User: How can an antibody grip a surface where charged side chains surround exposed strand backbone and small nonpolar patches? The target is acylphosphatase from Caldivirga maquilingensis.

Target: MGSGVRVRVIVKGIVQGVGFRSFIRRHATALGLTGYVRNLPDGESVEIVVSGPEDRVNELIKLAKRGPPAAVVDSVEVEPYEGVEDFTGFSVRYD

Starting antibody Fv: VH: QVQLQQSGPRLVRPSQTLSLTCAISGDSVSARYVSWSWIRQSPSRGLEWLGRTDVYLLGDNDYAVSVKSRITVNPDTSRNQFTLQLNSVTPEDTALYYCAREPLTSREPGFNYWGQGTLVTVSS VL: QSALTQPASVSGSPGQSITISCTGTSSDVRYVKYVTWYQQHPDKAPKVLLYYVNKRASGVSSRFSGSKSGNTASLTISGLQAEDQADYHCSSPGRGFTIVFGGGTKLTVL

Modelled complex:
């Protein structure tokens, strides 16, 4: 994907252990987006790093604000991703 | 420099709608990764966040539970401003009202620019 | 009413250190680790001092520091100066994309 945006999204709430990462990977893949999703060590946050067309990235962020049925999302923080990693697909990471 | 300039009436009668406007310069109401909030302050309750709008990212508004049934925050991209409408006001709504800019970033969160404040009295 | 509890007032003398507390009192405010502190001088809007408990906003003196223990976040002002006389407010995310503020603390410098 040559044009678009790259963003880092932090989702806070009851978002770990509720199928959140699967939910994000499935939708990101369907939207043709690249990047990754992972649980943060704090037990209450999920990180999404995503690249692609701006309208599709914004759609993924809207989906993240709602979350899967078992999630309770309290906040979403979004900033430009300034890392250098190039992504070829969308994956779940277990760092 | 980002500046927020408030306007609106300072006296509102009970049961009417309180309407305030916040005009933005040095930024856009549709700015990427920013939301725009209304916050009020009274001696008895301190600061109270009322609601926000996020034009660029979500088009959704979020509201405090205590006012959710009565509040609307409306962006106006053509005038680069956003408004507060609070319906069915009572004397309990008497307060100093602020608009404020809220970055969505984790780097320096919080309300980083505020309007000058508008003291609104709800009284007969 | 506020889910974050602050003392109503605190006082200190020039050169002393003082601490202002912000305590979560219910499950609606479970993110004490995300506390933001604001300073507000009379007739002025609040200004961010600290965010995420202990990180200083740009341009804020190192005399302002923050910490947390249990369900309480604390703002400490060292080397107290007359200009520190102001109201201090804590805030944190609440449930459902809301923001909660503490009741505020008036600091008097004697």
């Amino acid at each position: 994907m040559g044009s678009g945006v790259r963003v880092r999204v932090i989702v806070k709430g009851i978002v770990q252990g509720v199928g959140f990462r699967s939910f994000i990977r499935r939708h990101a893949t369907a939207l043709g987006l690249t990047g990754y999703v992972r649980n943060l060590p704090d037990g209450e946050s999920v990180e999404i790093v995503v690249s692609g067309p701006e309208d599709r990235v914004n759609e993924l962020i809207k989906l993240a604000k709602r979350g899967p049925p078992a999630a309770v999302v309290d906040s979403v923080e979004v900033e430009p991703y300034e890392g250098v990693e190039d992504f070829t697909g969308f994956s779940v990471r277990y760092d | 420099q980002v500046q927020l300039q408030q306007s609106g009436p300072r006296l509102v009668r009970p049961s009417q709608t309180l309407s305030l406007t916040c005009a933005i310069s040095g930024d856009s109401v549709s700015a990427r990764y920013v939301s725009w909030s209304w916050i009020r302050q009274s001696p008895s309750r301190g600061l109270e966040w009322l609601g926000r709008t996020d034009v660029y990212l979500l088009g959704d508004n979020d509201y405090a539970v205590s006012v959710k049934s009565r509040i609307t925050v409306n962006p106006d991209t053509s005038r680069n401003q956003f408004t507060l409408q609070l319906n069915s006001v009572t004397p309990e709504d008497t307060a100093l009202y602020y608009c404020a800019r809220e970055p969505l970033t984790s780097r320096e969160p919080g309300f980083n620019y505020w309007g000058q404040g508008t003291l609104v009295t709800v009284s007969s | 009413q506020s889910a974050l509890t602050q003392p109503a007032s605190v006082s200190g003398s020039p050169g002393q250190s003082i601490t202002i507390s912000c305590t979560g009192t219910s499950s609606d405010v479970r993110y004490v680790k995300y506390v933001t502190w604001y300073q507000q001088h009379p007739d002025k809007a609040p200004k961010v001092l600290l965010y995420y408990v202990n990180k200083r906003a740009s341009g804020v003196s190192s005399r302002f520091s923050g910490s947390k223990s249990g369900n309480t976040a604390s703002l400490t002002i060292s080397g107290l100066q007359a200009e520190d006389q102001a109201d201090y407010h804590c805030s944190s995310p609440g449930r459902g994309f809301t923001i909660v503020f503490g009741g505020g603390t008036k600091l008097t410098v004697l």

Expert: It has to make up for the water it displaces from polar groups while covering nonpolar surface. Every structure and outcome here is computed rather than measured. Residues are numbered sequentially along each chain.

User: True or false: heavy-chain L58A with light-chain R95P would favor binding.

Expert: False; the pair is predicted to disfavor it. Heavy-chain L58 rests against target K62 and K65, whereas alanine makes only a backbone hydrogen bond to K62. Light-chain position 95 grazes target D74 either way. Lost packing is a plausible cause, though the changes are not separated.

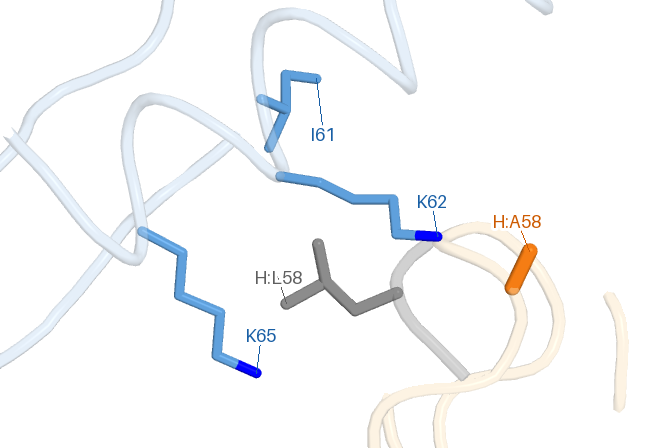
Heavy-chain L58A near target I61, K62 and K65, with the old side chain gray, the new one orange and target residues blue. Only one of the repeated predictions is pictured each time, with dashes for its possible hydrogen bonds; some don't hold up in repeat predictions, and the text doesn't count them.

User: Does the light-chain Y34R candidate bind more tightly or more loosely than the starting design?

Expert: More tightly, by prediction, so it becomes the best design so far. Both side chains lie against target K12, but arginine gives up tyrosine's hydrogen bond to target E44 and brings like charges together. These contacts do not explain the gain.

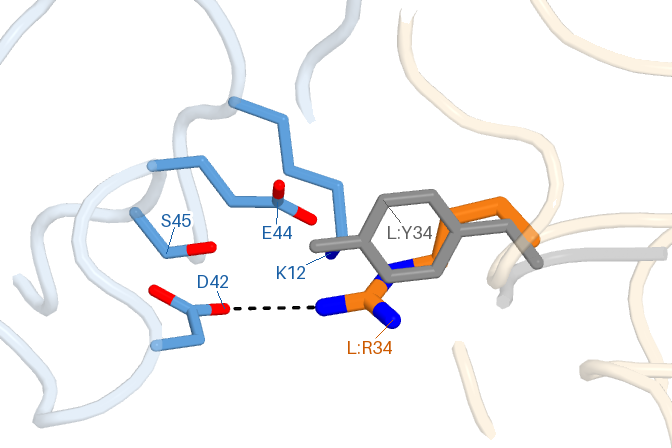
Light-chain Y34R with target K12, D42, E44 and S45.

User: What is the verdict on adding heavy-chain S106P and light-chain F97N?

Expert: Unfavorable; predicted binding goes down. Light-chain F97 spreads across target K65 and V73 through V76, with a backbone hydrogen bond to D74. Asparagine engages only K65. Heavy-chain proline trades serine's hydrogen bond to target E79 for contact with E77 and E79. Either change could be responsible.

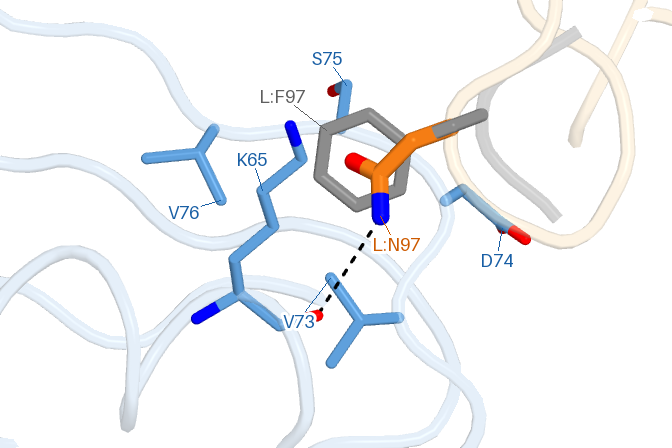
Light-chain F97N with target K65 and V73 through V76.

User: Is the light-chain F97R candidate a stronger binder?

Expert: No, it is modelled as weaker. In this CDR-L3 position, arginine hydrogen-bonds to the backbone of target K65 but leaves the strand and puts positive charge near K65 and R66. A flat ring probably covers this patch better.

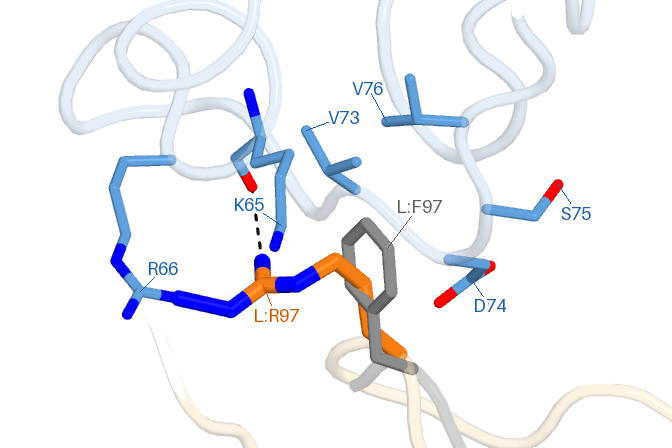
Light-chain F97R with target K65, R66 and V73 through V76.

User: Say the binder carries heavy-chain L58Q. Gain, loss, or no real change?

Expert: A large predicted loss. The CDR-H2 leucine leans on target K65, while glutamine, like alanine earlier, offers only a backbone hydrogen bond to target K62. Lysine has a long hydrocarbon stem, which may suit a bulky nonpolar partner.

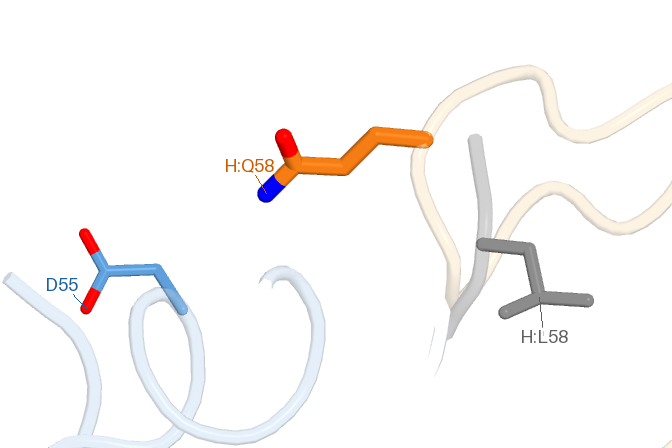
Heavy-chain L58Q with target D55, the old binder superimposed on the new pose.

User: Might light-chain R30Y with F97R be expected to bind more poorly?

Expert: Yes, poorer binding is expected. At light-chain position 30, a salt bridge to target D74 becomes a hydrogen bond with some packing. Arginine at 97 gives up most of the ring's strand contact, and heavy-chain D60 and D62 lose their salt bridges to target K65. Reduced charge pairing and coverage may both contribute.

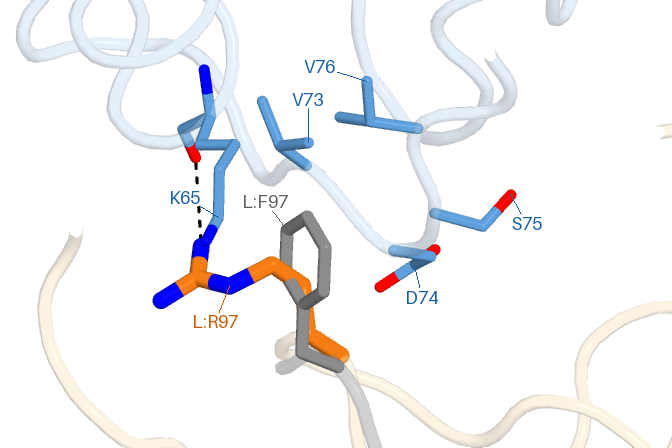
Light-chain F97R with target K65 and V73 through V76.

User: True or false: heavy-chain L104R with light-chain Y31S would favor binding.

Expert: False; predicted binding is about the same, and neither change is kept. Heavy-chain position 104 bonds to target V78 backbone to backbone, which arginine does too. Light-chain serine loses tyrosine's hydrogen bonds to target G13 and D74, so these are either dispensable or offset elsewhere.

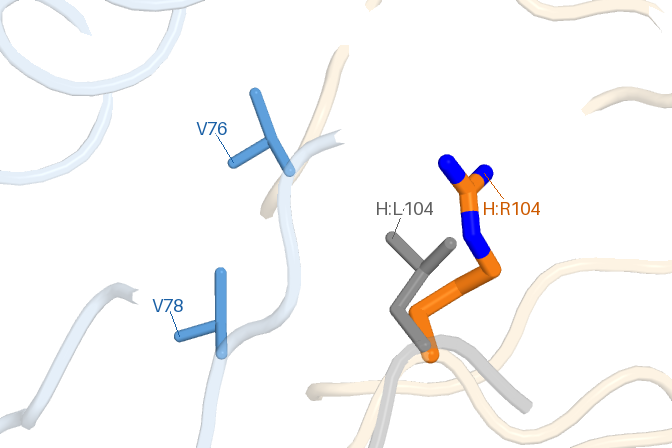
Heavy-chain L104R with target V76 and V78.

User: Does light-chain F97N alone bind more tightly or more loosely than the best design so far?

Expert: More loosely, in the prediction. Asparagine still touches target K65 but loses the contacts along V73 through V76, including the backbone bond to D74. This isolates a cost at light-chain position 97, probably because a small polar group cannot cover the strand.

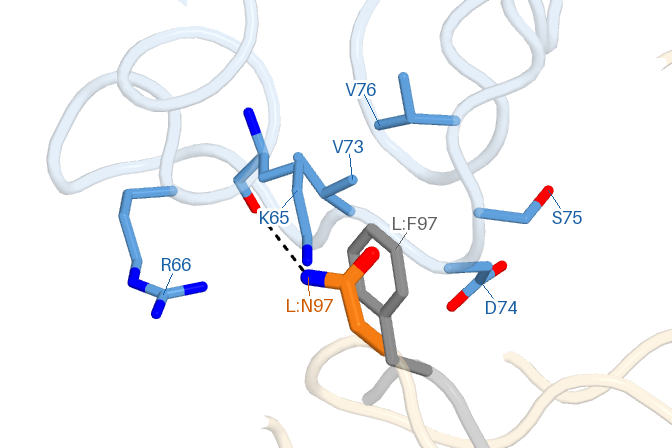
Light-chain F97N with target K65, R66 and V73 through V76.

User: What verdict would you give heavy-chain Y56N with light-chain F97Y?

Expert: Very unfavorable; computed binding falls sharply. Heavy-chain Y56 lies against target helix residues E54 and N58 and hydrogen-bonds to them, while the shorter asparagine scarcely reaches N58. Light-chain Y97 remains aromatic but loses target V73 and D74. The damage cannot be assigned to either change alone.

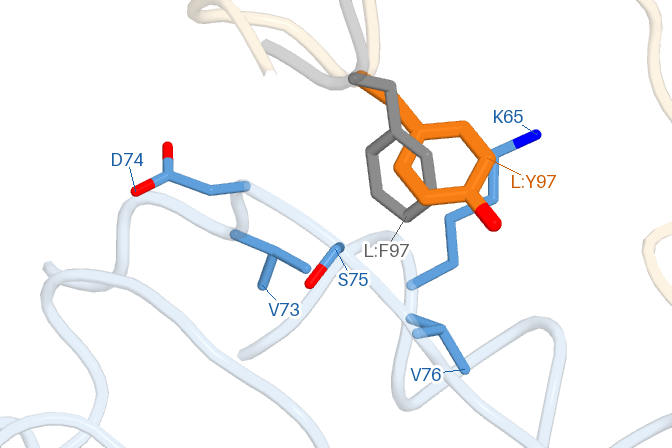
Light-chain F97Y with target K65 and V73 through V76.

User: Say we introduce heavy-chain L57M and S106P. Gain, loss, or no real change?

Expert: A predicted gain, and both join light-chain Y34R in the best design so far. Methionine reaches target V78 instead of leucine's partners, N58 and I61. Proline gives up serine's hydrogen bond to target E79 to settle against E77 and E79, and heavy-chain R107 regains a salt bridge to E79. Proline may steady CDR-H3, but neither change is isolated.

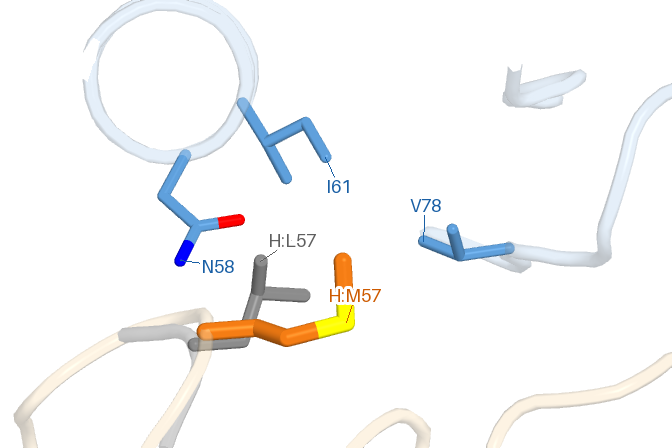
Heavy-chain L57M with target N58, I61 and V78.

User: Might adding heavy-chain L58P be expected to weaken binding?

Expert: Yes, much poorer binding is expected. Leucine contacts target K65, but the proline candidate cannot be placed reliably on the target, so its contacts are unknown. Proline restricts the backbone and lacks an amide hydrogen, which could distort CDR-H2.

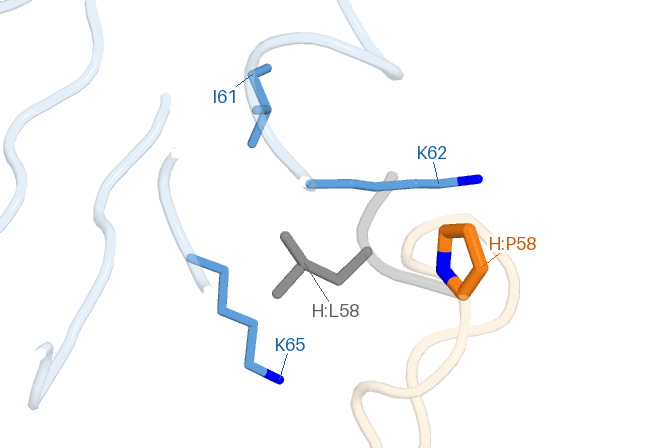
Heavy-chain L58P superimposed on the earlier design's pose, with target I61, K62 and K65.

User: True or false: in the current best design, light-chain F97N would favor binding.

Expert: False; it is predicted to disfavor binding strongly. Asparagine only skims the patch that phenylalanine covers. Heavy-chain Y56 also loses target E54, and heavy-chain M57 loses target V78, suggesting that the ring helps seat the wider interface.

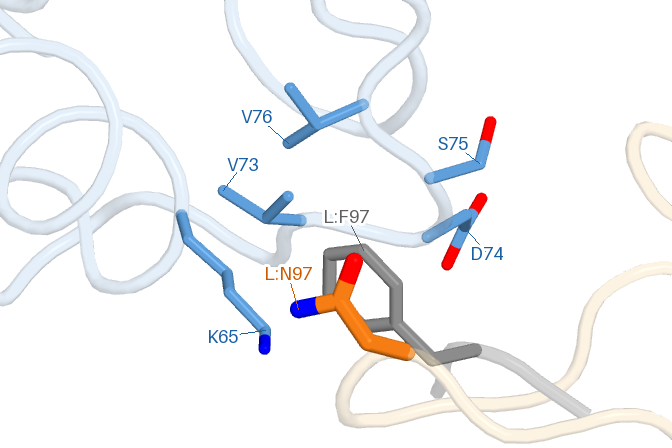
Light-chain F97N with target K65 and V73 through V76.

User: Does heavy-chain Y33F with light-chain R34Y bind more tightly or more loosely?

Expert: More loosely, as modelled. Either ring at heavy-chain position 33 touches target V7 and V78 through P80. In the best design so far, light-chain R34 hydrogen-bonds to target S75 and forms a salt bridge with E77; tyrosine exchanges these for a hydrogen bond to E44. That may explain arginine's earlier advantage, although both changes could matter here.

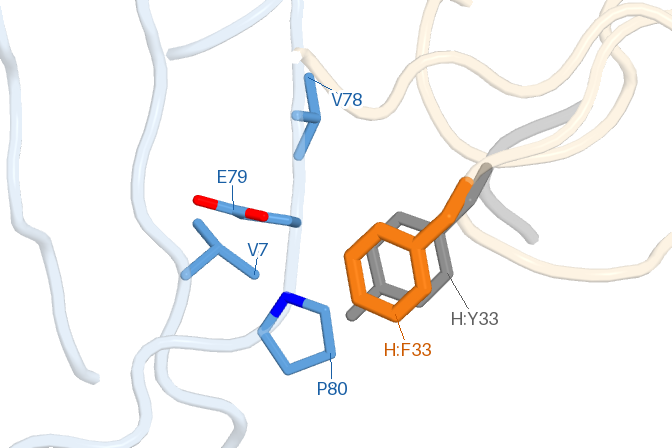
Heavy-chain Y33F with target V7, V78, E79 and P80.

User: What is the verdict on heavy-chain M57L with G59F?

Expert: Favorable; predicted binding goes up, and both are carried forward. The restored leucine leaves target V78 for N58 and I61. Where glycine hardly meets target K62, phenylalanine lies across I61, K62 and K65, while heavy-chain L58 shifts from K65 to a backbone bond with K62. Fuller coverage of the helix plausibly helps, though the ring is not tested alone.

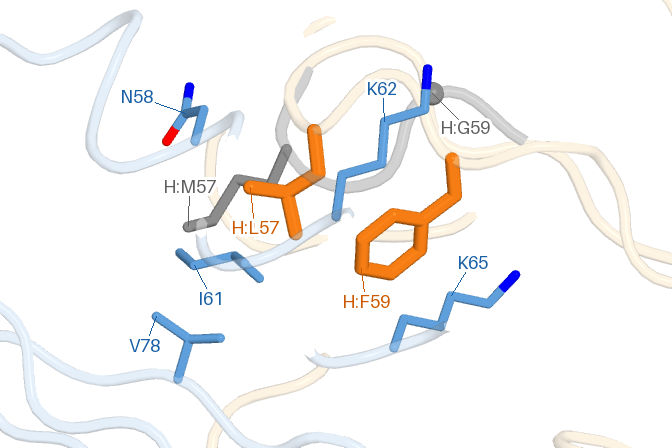
Heavy-chain M57L and G59F with target N58, I61, K62, K65 and V78.

User: Is the candidate adding only heavy-chain Y33F a stronger binder?

Expert: No, it is predicted to be weaker. Phenylalanine keeps target V78 and adds V7 and E79, but heavy-chain R32 loses its salt bridge to target E54, and light-chain F97 its backbone bond to target V73. Tyrosine's hydroxyl has no evident target partner, so its benefit may be indirect.

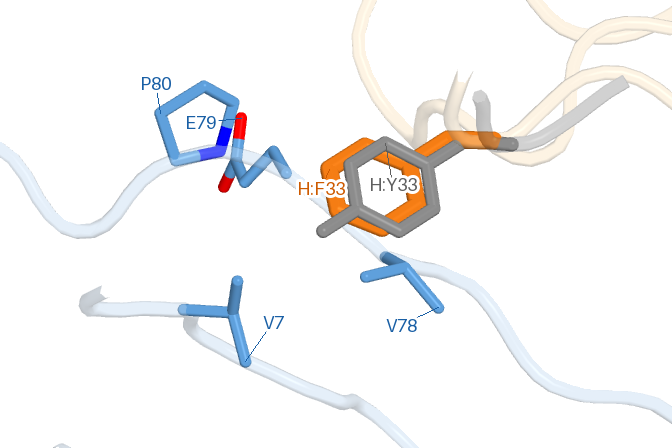
Heavy-chain Y33F with target V7, V78, E79 and P80.

User: Which design is best overall?

Expert: The one with heavy-chain G59F and S106P and light-chain Y34R. Its predicted binding is far better than the starting design's, and its interface is modelled with confidence.

Final design: VH: QVQLQQSGPRLVRPSQTLSLTCAISGDSVSARYVSWSWIRQSPSRGLEWLGRTDVYLLFDNDYAVSVKSRITVNPDTSRNQFTLQLNSVTPEDTALYYCAREPLTPREPGFNYWGQGTLVTVSS VL: QSALTQPASVSGSPGQSITISCTGTSSDVRYVKRVTWYQQHPDKAPKVLLYYVNKRASGVSSRFSGSKSGNTASLTISGLQAEDQADYHCSSPGRGFTIVFGGGTKLTVL

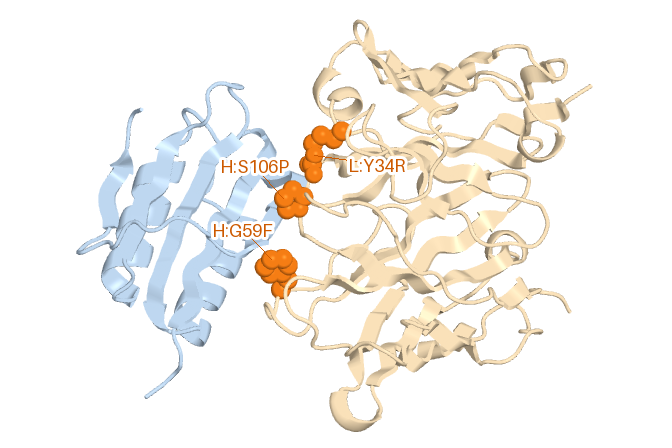
The final complex, with the target pale blue, the binder pale orange and side chains that differ from the start as orange spheres.

User: What does this target want from a binder?

Expert: The predictions favor nonpolar coverage bordered by complementary charges. Light-chain position 97 needs phenylalanine's reach from target K65 to the strand around S75. On the target helix, the favored design has a hydrogen-bonding tyrosine at heavy-chain 56, leucines at 57 and 58, and phenylalanine at 59. Heavy-chain Y33 covers target V78, heavy-chain 104 pairs with that residue's backbone, and heavy-chain P106 sits against target E77 and E79.

Around this core, heavy-chain R32 and R107 meet target E54 and E79, while light-chain R30, K33 and R34 meet target D74, E44 and E77. Heavy-chain D62 pairs with target K65.

The predictions disfavor asparagine or arginine at light-chain 97, glutamine or proline at heavy-chain 58, and removing the hydroxyl from heavy-chain Y33. Heavy-chain F59 and P106 arrive alongside other changes, so their individual value is less certain than that of light-chain R34.